Researcher: The target is a VbhA family antitoxin protein from Micrococcaceae.

Target sequence: MSTLKNKSGLTEAEVQSAVEFADAAQYLAGGCTSERARDLSREVLRGNMDADEAVEIRLAEILATGK

Starting nanobody: QVQLQESGGGLVQAGGSLRLSCAASGSTSNIRLMGWYRQAPGKQRELLASITSYGTPVYADSVKDRFTISRDNAKNTVYLQINSLKPEDTAVYYCNSITKVSRTELTDYWGQGTQVTVSS

Computed backbone of the complex, before any changes:
Amino acid sequence: MSTLKNKSGLTEAEVQSAVEFADAAQYLAGGCTSERARDLSREVLRGNMDADEAVEIRLAEILATGK
Amino acid sequence: QVQLQESGGGLVQAGGSLRLSCAASGSTSNIRLMGWYRQAPGKQRELLASITSYGTPVYADSVKDRFTISRDNAKNTVYLQINSLKPEDTAVYYCNSITKVSRTELTDYWGQGTQVTVSS
């Protein structure tokens, strides 16, 4: 269950830890990360999506909706 | 990490103009978008204009004929020229950057805001 590995080789626990670490670092730096951005980062960390693709998707969403 | 400093707000009569500035410092090479938002009392924050790192502007329909976004790459500064101001443009204007902070993550950075007050 928790030992199952994603396509990237990371477990779900490792994916969650990476997101939490990045969030904490950004909070200390004064940044704010949306939940949508975190969802895309998880998909990249799982190996389901390319990192550049995720960035492009999020930028397109922001330009289309302002959110 | 990125720090944003807005300036150029103030009190102006209806029909007037202001130029808002947003200077970016820190890890500016990772900025993918810079934009201007505003929030009036009791209203939701709304996007006004964004500009990509390549200089491509995008505008909200409500302001596209009165507002112009531009950037000075040498100064890492983005401007919002706001013309034909109306009392309903009264709001706090915020600068925002969408910044790539890792291979997989975009993060917002916000300025503190600059007040624009339009008197009739």
């Amino acid at each position: 269950m928790s030992t199952l590995k994603n396509k990237s080789g990371l477990t779900e626990a490792e994916v969650q830890s990476a997101v939490e670490f990045a969030d904490a670092a950004q909070y200390l730096a004064g940044g704010c990360t949306s939940e949508r951005a975190r969802d895309l980062s998880r998909e990249v960390l799982r190996g389901n999506m390319d990192a550049d693709e995720a960035v492009e998707i999020r930028l397109a969403e922001i330009l289309a909706t302002g959110k | 990490q990125v720090q944003l400093q807005e300036s150029g707000g103030g009190l102006v009569q209806a029909g007037g103009s202001l130029r808002l500035s947003c200077a970016a410092s820190g890890s500016t090479s990772n900025i993918r978008l810079m934009g201007w938002y505003r929030q009036a009392p009791g209203k939701q924050r709304e996007l006004l204009a964004s500009i990509t790192s390549y200089g491509t502007p995008v505008y909200a329909d409500s302001v596209k004929d009165r507002f112009t976004i531009s950037r000075d790459n040498a100064k890492n500064t983005v401007y919002l020229q706001i013309n034909s101001l109306k009392p309903e443009d009264t709001a706090v204007y915020y600068c925002n950057s969408i910044t790539k902070v890792s291979r997989t993550e975009l993060t917002d950075y916000w300025g503190q805001g600059t007040q624009v007050t339009v008197s009739s």

Modeller: Every structure and binding effect discussed here is computed, not measured.

Researcher: Numbering sequentially along each chain, the first mutant combines Leu33→Ile in the nanobody's CDR1 with Ile98→Phe in CDR3. Leu33 touches the target's Leu59, Ile62 and Leu63, while Ile98 touches Ile62. What happens?

Modeller: Computed binding goes up, so this becomes the reference, the design to beat. The pose shifts: Ile33 meets target Arg58, Leu59 and Ile62, and Phe98 meets Ala37, Val55 and Arg58. The ring may bridge these helical surfaces better, though neither mutation can be credited separately.

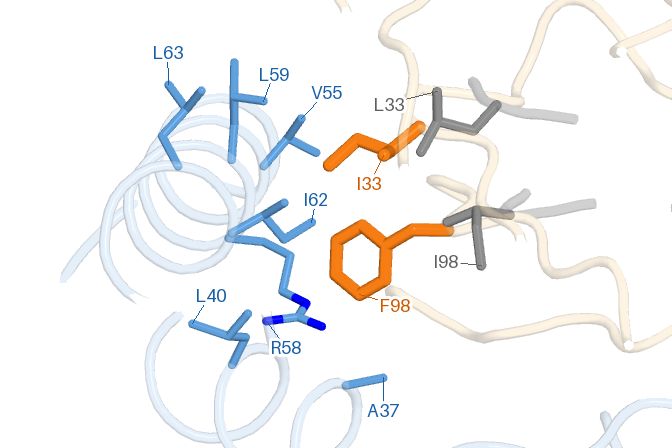
Leu33→Ile and Ile98→Phe near target Ala37, Val55, Arg58, Leu59 and Ile62, with old side chains gray, new ones orange and target residues blue. Only one of the repeated predictions is pictured each time, with dashes for its possible hydrogen bonds; the text follows the consensus of the predictions, so the two can differ.

Researcher: What about Glu105→Ile in CDR3, where the glutamate lies against target Ala22?

Modeller: Predicted affinity rises sharply, and the mutation is kept. Isoleucine still touches Ala22, and the nanobody's Ile33 gains target Val55. A hydrophobic side chain probably suits alanine better than a charge, which is costly to shield from water.

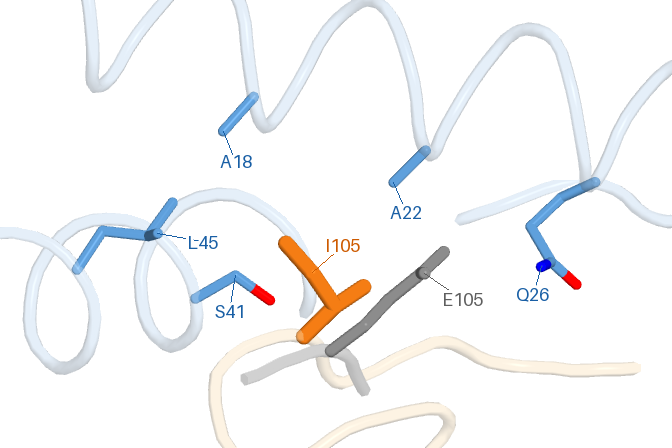
Glu105→Ile beside target Ala18, Ala22 and Leu45.

Researcher: Thr28 in CDR1 has no steady contact with the target. How does Thr28→Val fare?

Modeller: Computed binding is essentially unchanged, and threonine stays. Valine makes no lasting contact either.

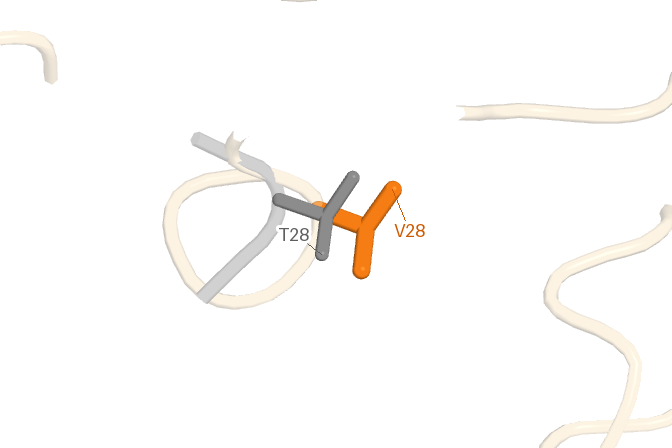
Thr28→Val, with no target residue near enough to draw.

Researcher: Next is Tyr109→Asn in CDR3. The tyrosine rests on target Gln26 and hydrogen-bonds to it.

Modeller: The modelled interface deteriorates badly, so the reference stands. The nanobody binds in a different pose, where Asn109 has no steady partner. A small polar side chain may lack the nonpolar surface useful here.

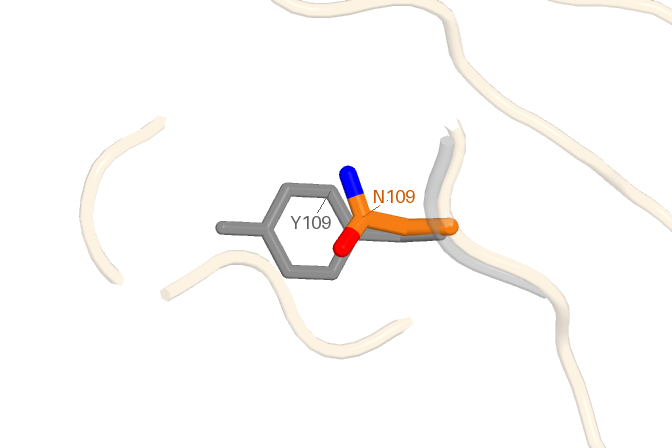
Tyr109→Asn, with no target residue within drawing range.

Researcher: And Val58→Leu in the nanobody's CDR2, where valine touches target Leu63?

Modeller: It scores about level with the reference and is not adopted. Leucine reaches target Leu59 as well as Leu63, but the extra contact brings no evident benefit.

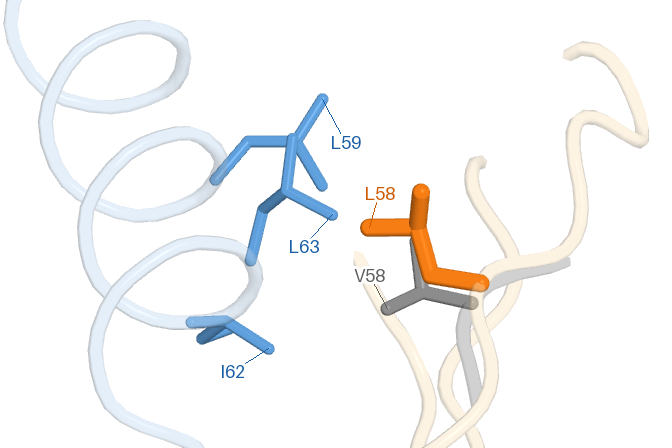
Val58→Leu near target Leu59, Ile62 and Leu63.

Researcher: Thr107 in CDR3 sits against target Thr33 and hydrogen-bonds to it. What does Thr107→Ala do?

Modeller: It is computed to be favorable and joins the reference. Alanine only grazes target Gln26, Thr33 and Ala37, and the nanobody's Tyr109 loses its hydrogen bond to Gln26. However, Leu106 now contacts target Ala54, and Asp108 contacts target Ser34. The smaller residue may let its neighbors settle closer.

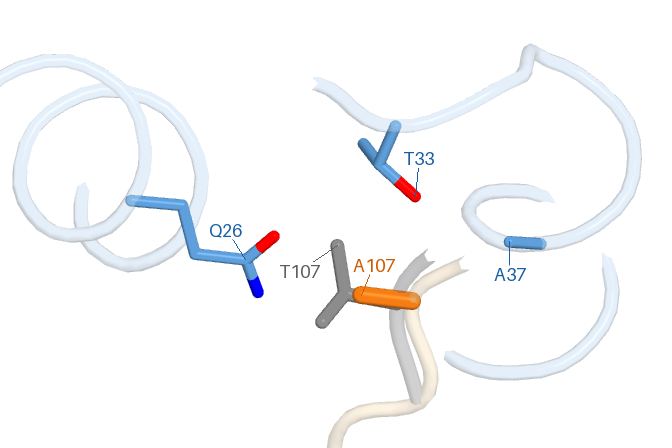
Thr107→Ala among target Gln26, Thr33 and Ala37.

Researcher: Take Phe98→Ser with Asp108→Gly. Phe98 covers target Ala37, Val55 and Arg58, while Asp108 hydrogen-bonds to target Thr33 and Ser34.

Modeller: Computed binding goes down steeply, and both are dropped. No reliable pose emerges. Removing a large hydrophobic ring and a polar anchor together plausibly leaves too little grip, but their shares cannot be separated.

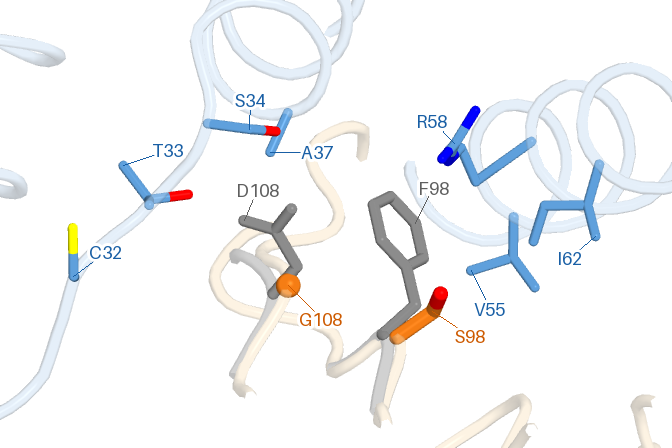
Phe98→Ser and Asp108→Gly overlaid on the reference pose, near target Thr33, Ser34, Ala37, Val55 and Arg58.

Researcher: What about Phe98→Glu with Lys100→Tyr? Phe98 has those same partners, and Lys100, also in CDR3, touches target Ala51 and forms a salt bridge with Asp52.

Modeller: This mutant scores below the reference and is set aside. Glu98 forms a salt bridge with target Arg58, while Tyr100 lies on Ala51 and Val55 and hydrogen-bonds to the Ala51 backbone. These gains apparently do not repay the lost ring packing and lysine salt bridge.

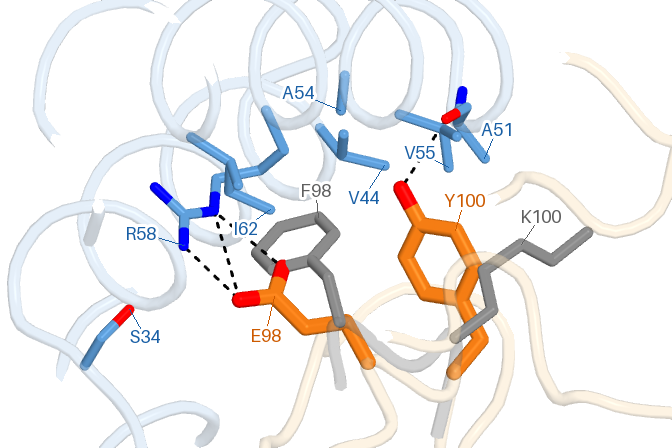
Phe98→Glu and Lys100→Tyr near target Ala51, Val55 and Arg58.

Researcher: Leu106 in CDR3 touches target Ala54, and its backbone hydrogen-bonds to Ser41. How does Leu106→Ala compare?

Modeller: Predicted affinity falls heavily, so leucine stays. The mutant has no dependable pose. Alanine could make the same backbone bond, which suggests that the leucine side chain holds the loop in place.

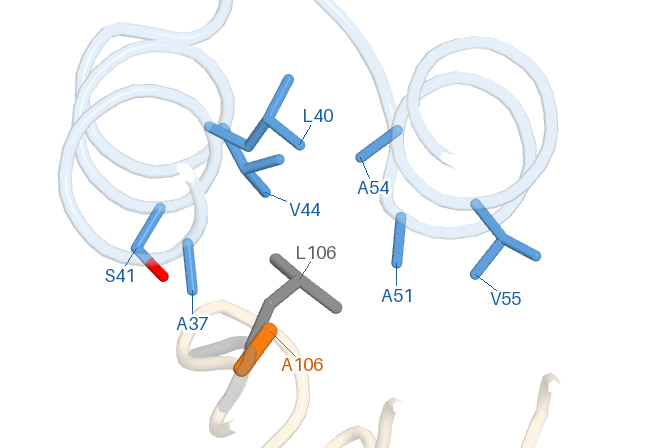
Leu106→Ala near target Leu40, Ser41 and Ala54.

Researcher: And Lys100→Tyr alone, replacing the lysine that touches target Ala51 and pairs with Asp52?

Modeller: It is computed to be unfavorable, and lysine is retained. Tyrosine contacts target Ala51 and Val55 and hydrogen-bonds to Asp52, while the nanobody's Leu106 loses target Ala54. A neutral hydrogen bond seems a poor substitute for the charge pair. This also means the earlier double mutant's decline cannot simply be blamed on Glu98.

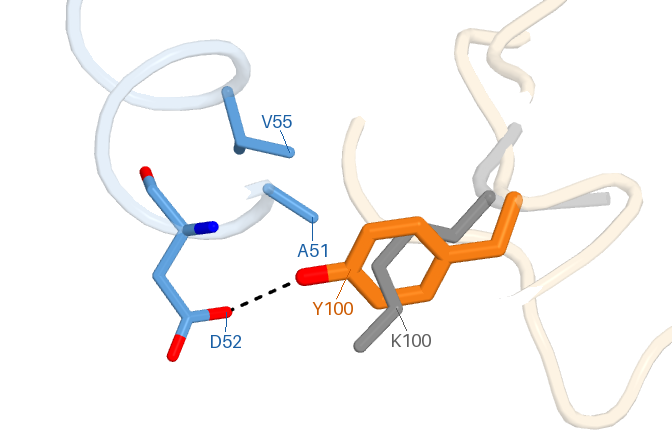
Lys100→Tyr beside target Ala51, Asp52 and Val55.

Researcher: Now Phe98→Glu comes with Ile105→Leu. The ring sits on target Ala37, Val55 and Arg58, and the isoleucine on Ala22.

Modeller: The modelled interface deteriorates greatly, and neither is kept. Glu98 again pairs with target Arg58, and Leu105 touches Ala22 and Ser41, but the nanobody's Lys100 loses its salt bridge. Placing a charge in a largely hydrophobic site is a plausible cause, although the leucine may contribute.

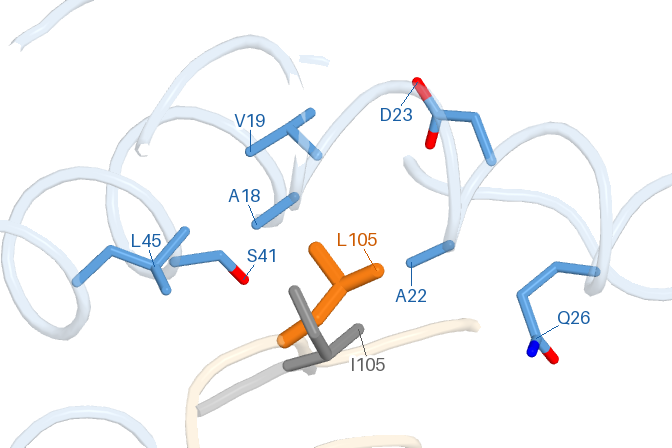
Ile105→Leu near target Ala22, Ser41 and Leu45.

Researcher: Phe98→Leu keeps a hydrophobic residue facing target Ala37, Val55 and Arg58. What is the effect?

Modeller: Computed binding goes down, so phenylalanine remains. Leucine holds on to target Val55 and Arg58 but no longer reaches Ala37. The site appears to reward the ring's size and shape as well as its hydrophobicity.

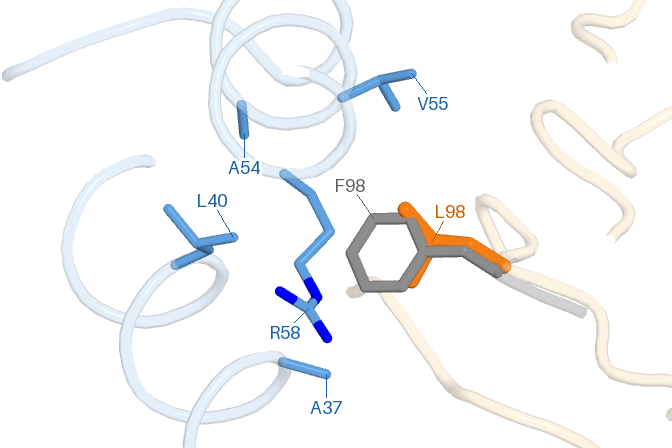
Phe98→Leu among target Ala37, Val55 and Arg58.

Researcher: What of Leu106→Ile, at the residue that touches target Ala54 and bonds through its backbone to Ser41?

Modeller: It scores far below the reference and is discarded. Isoleucine preserves both interactions and adds target Ala51, so the contacts do not explain the drop. Branching closer to the backbone may strain the loop.

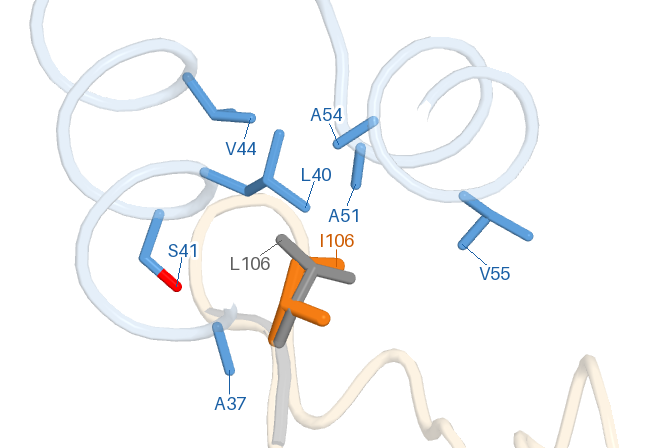
Leu106→Ile near target Ser41, Ala51 and Ala54.

Researcher: Next come Asp108→Glu and Tyr109→Leu. Asp108 hydrogen-bonds to target Thr33 and Ser34, while Tyr109 now only brushes Gln26.

Modeller: The modelled interface improves, and both enter the reference. Glu108 hydrogen-bonds to target Thr33 and Ser34, partly through its backbone, and adds a salt bridge with Arg58. Leu109 lightly touches target Gly31, Cys32 and Thr33, and the nanobody's Phe98 gains target Leu40. Glutamate's longer reach is a likely benefit, though neither mutation is isolated.

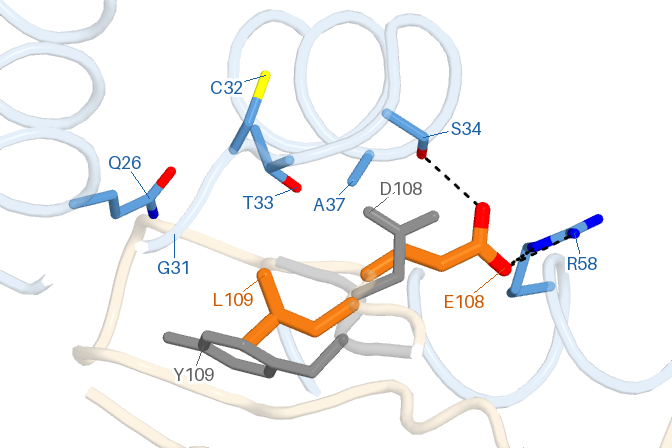
Asp108→Glu and Tyr109→Leu near target Gly31, Thr33, Ser34 and Arg58.

Researcher: Consider Phe98→Leu with Leu106→Glu. Phe98 contacts target Ala37, Leu40, Val55 and Arg58, and Leu106 contacts Leu40, Ser41 and Ala54.

Modeller: Predicted affinity falls a long way, leaving the reference in place. No trustworthy pose is found. Leu98 was already unfavorable alone in an earlier background, and a charge facing target Leu40 and Ala54 probably compounds the damage.

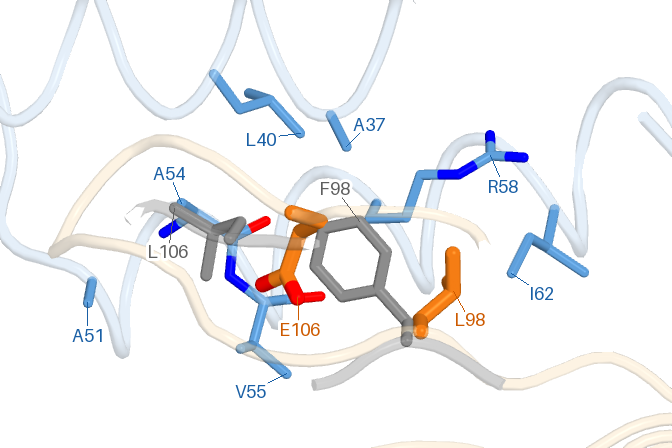
Phe98→Leu and Leu106→Glu overlaid on the reference pose, near target Ala37, Leu40, Ala54 and Val55.

Researcher: Glu108 bonds to target Thr33 and Ser34 and pairs with Arg58. How does Glu108→Gln fare?

Modeller: It is computed to be strongly unfavorable, so glutamate stays. The pose is different, and Gln108 has no persistent contact. Since glutamine is nearly the same size, the negative charge is probably what matters.

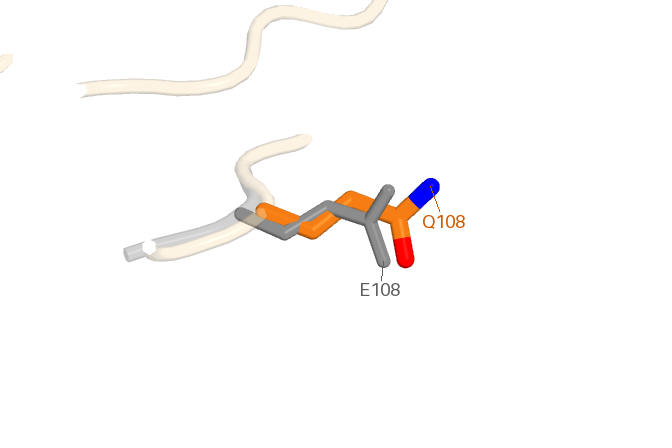
Glu108→Gln, with no target residue close enough to show.

Researcher: What does Thr28→Val do in the current reference, where Thr28 still has no steady partner?

Modeller: This time computed binding goes up, and the mutation is adopted. Valine itself still makes no steady contact, but the nanobody's Gln1 gains target Ala25, and its Val2 backbone hydrogen-bonds to target Gln26. The effect is presumably indirect and depends on the surrounding sequence.

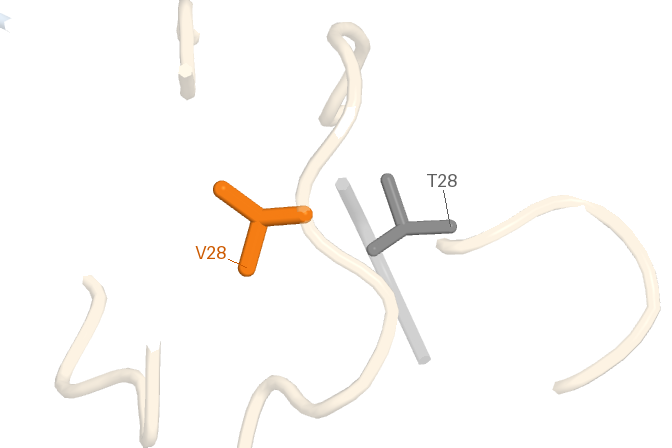
Thr28→Val, with no target residue near enough to appear.

Researcher: And Leu106→Pro? Leucine lies against target Leu40, Ser41 and Ala54, with its backbone bonded to Ser41.

Modeller: The mutant scores far below the reference and is not carried forward. The pose shifts, Pro106 touches target Val44 and Ala51 instead, and the Ser41 bond disappears. Proline has no backbone NH and restricts the loop, so it probably spoils both bonding and fit.

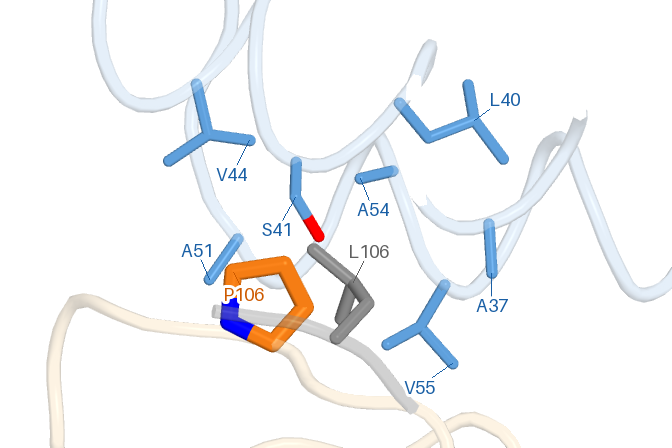
Leu106→Pro near target Leu40, Ser41, Val44, Ala51 and Ala54.

Researcher: The nanobody's Ile33 rests on target Val55, Leu59 and Ile62. What happens with Ile33→Thr?

Modeller: Predicted affinity falls markedly, and isoleucine stays. Threonine only skims target Val55 and Leu59, the pose shifts, and the nanobody's Gln1 loses target Ala25, Gln26 and Ala29. A smaller, polar residue likely covers this hydrophobic helix face poorly.

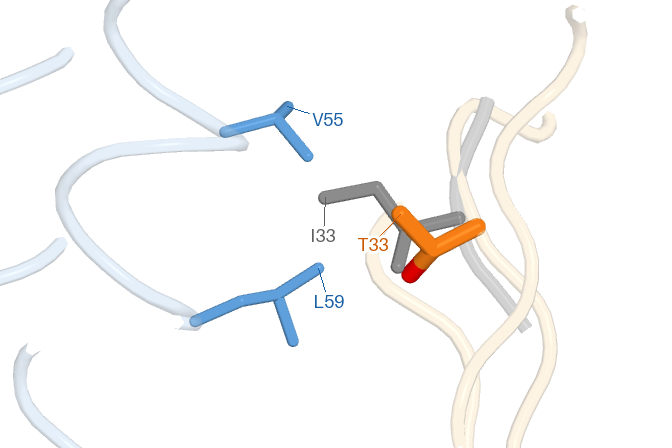
Ile33→Thr beside target Val55 and Leu59.

Researcher: Which design is best overall?

Modeller: The one carrying Thr28→Val, Leu33→Ile, Ile98→Phe, Glu105→Ile, Thr107→Ala, Asp108→Glu and Tyr109→Leu. It scores far above the start, and its interface is predicted with confidence.

Final nanobody: QVQLQESGGGLVQAGGSLRLSCAASGSVSNIRIMGWYRQAPGKQRELLASITSYGTPVYADSVKDRFTISRDNAKNTVYLQINSLKPEDTAVYYCNSFTKVSRTILAELWGQGTQVTVSS

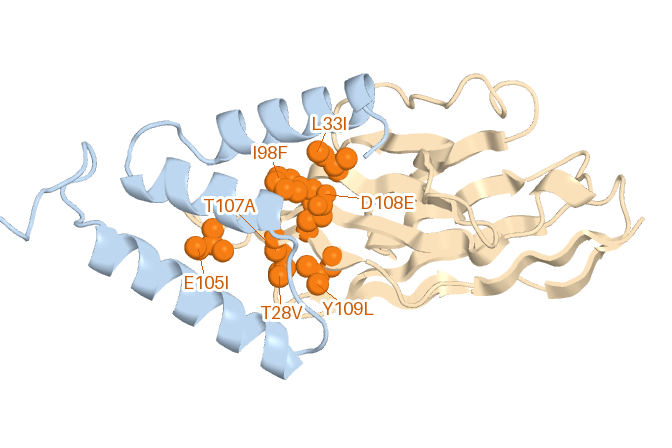
The final complex, with the target pale blue, the nanobody pale orange and side chains that differ from the start as orange spheres.

Researcher: What does this target want from a binder?

Modeller: The predictions favor well-fitted hydrophobic side chains on its helices. The nanobody's Phe98 spans target Ala37, Leu40, Val55 and Arg58, and its Ile33 covers Val55, Leu59 and Ile62. Ile105 suits target Ala22, while Leu106 fits against Leu40 and Ala54 with its backbone bonded to Ser41.

They also favor complementary charges: the nanobody's Lys100 opposite target Asp52, and its Glu108 opposite Arg58, beside the Thr33 and Ser34 loop. A small residue suits nanobody position 107, leucine is accommodated at 109, and valine at 28 helps only in the later background.

The changes they disfavor are shrinking the hydrophobic anchors, making them polar or charged, neutralizing Lys100 or Glu108, putting asparagine at 109, and replacing Leu106, even with isoleucine.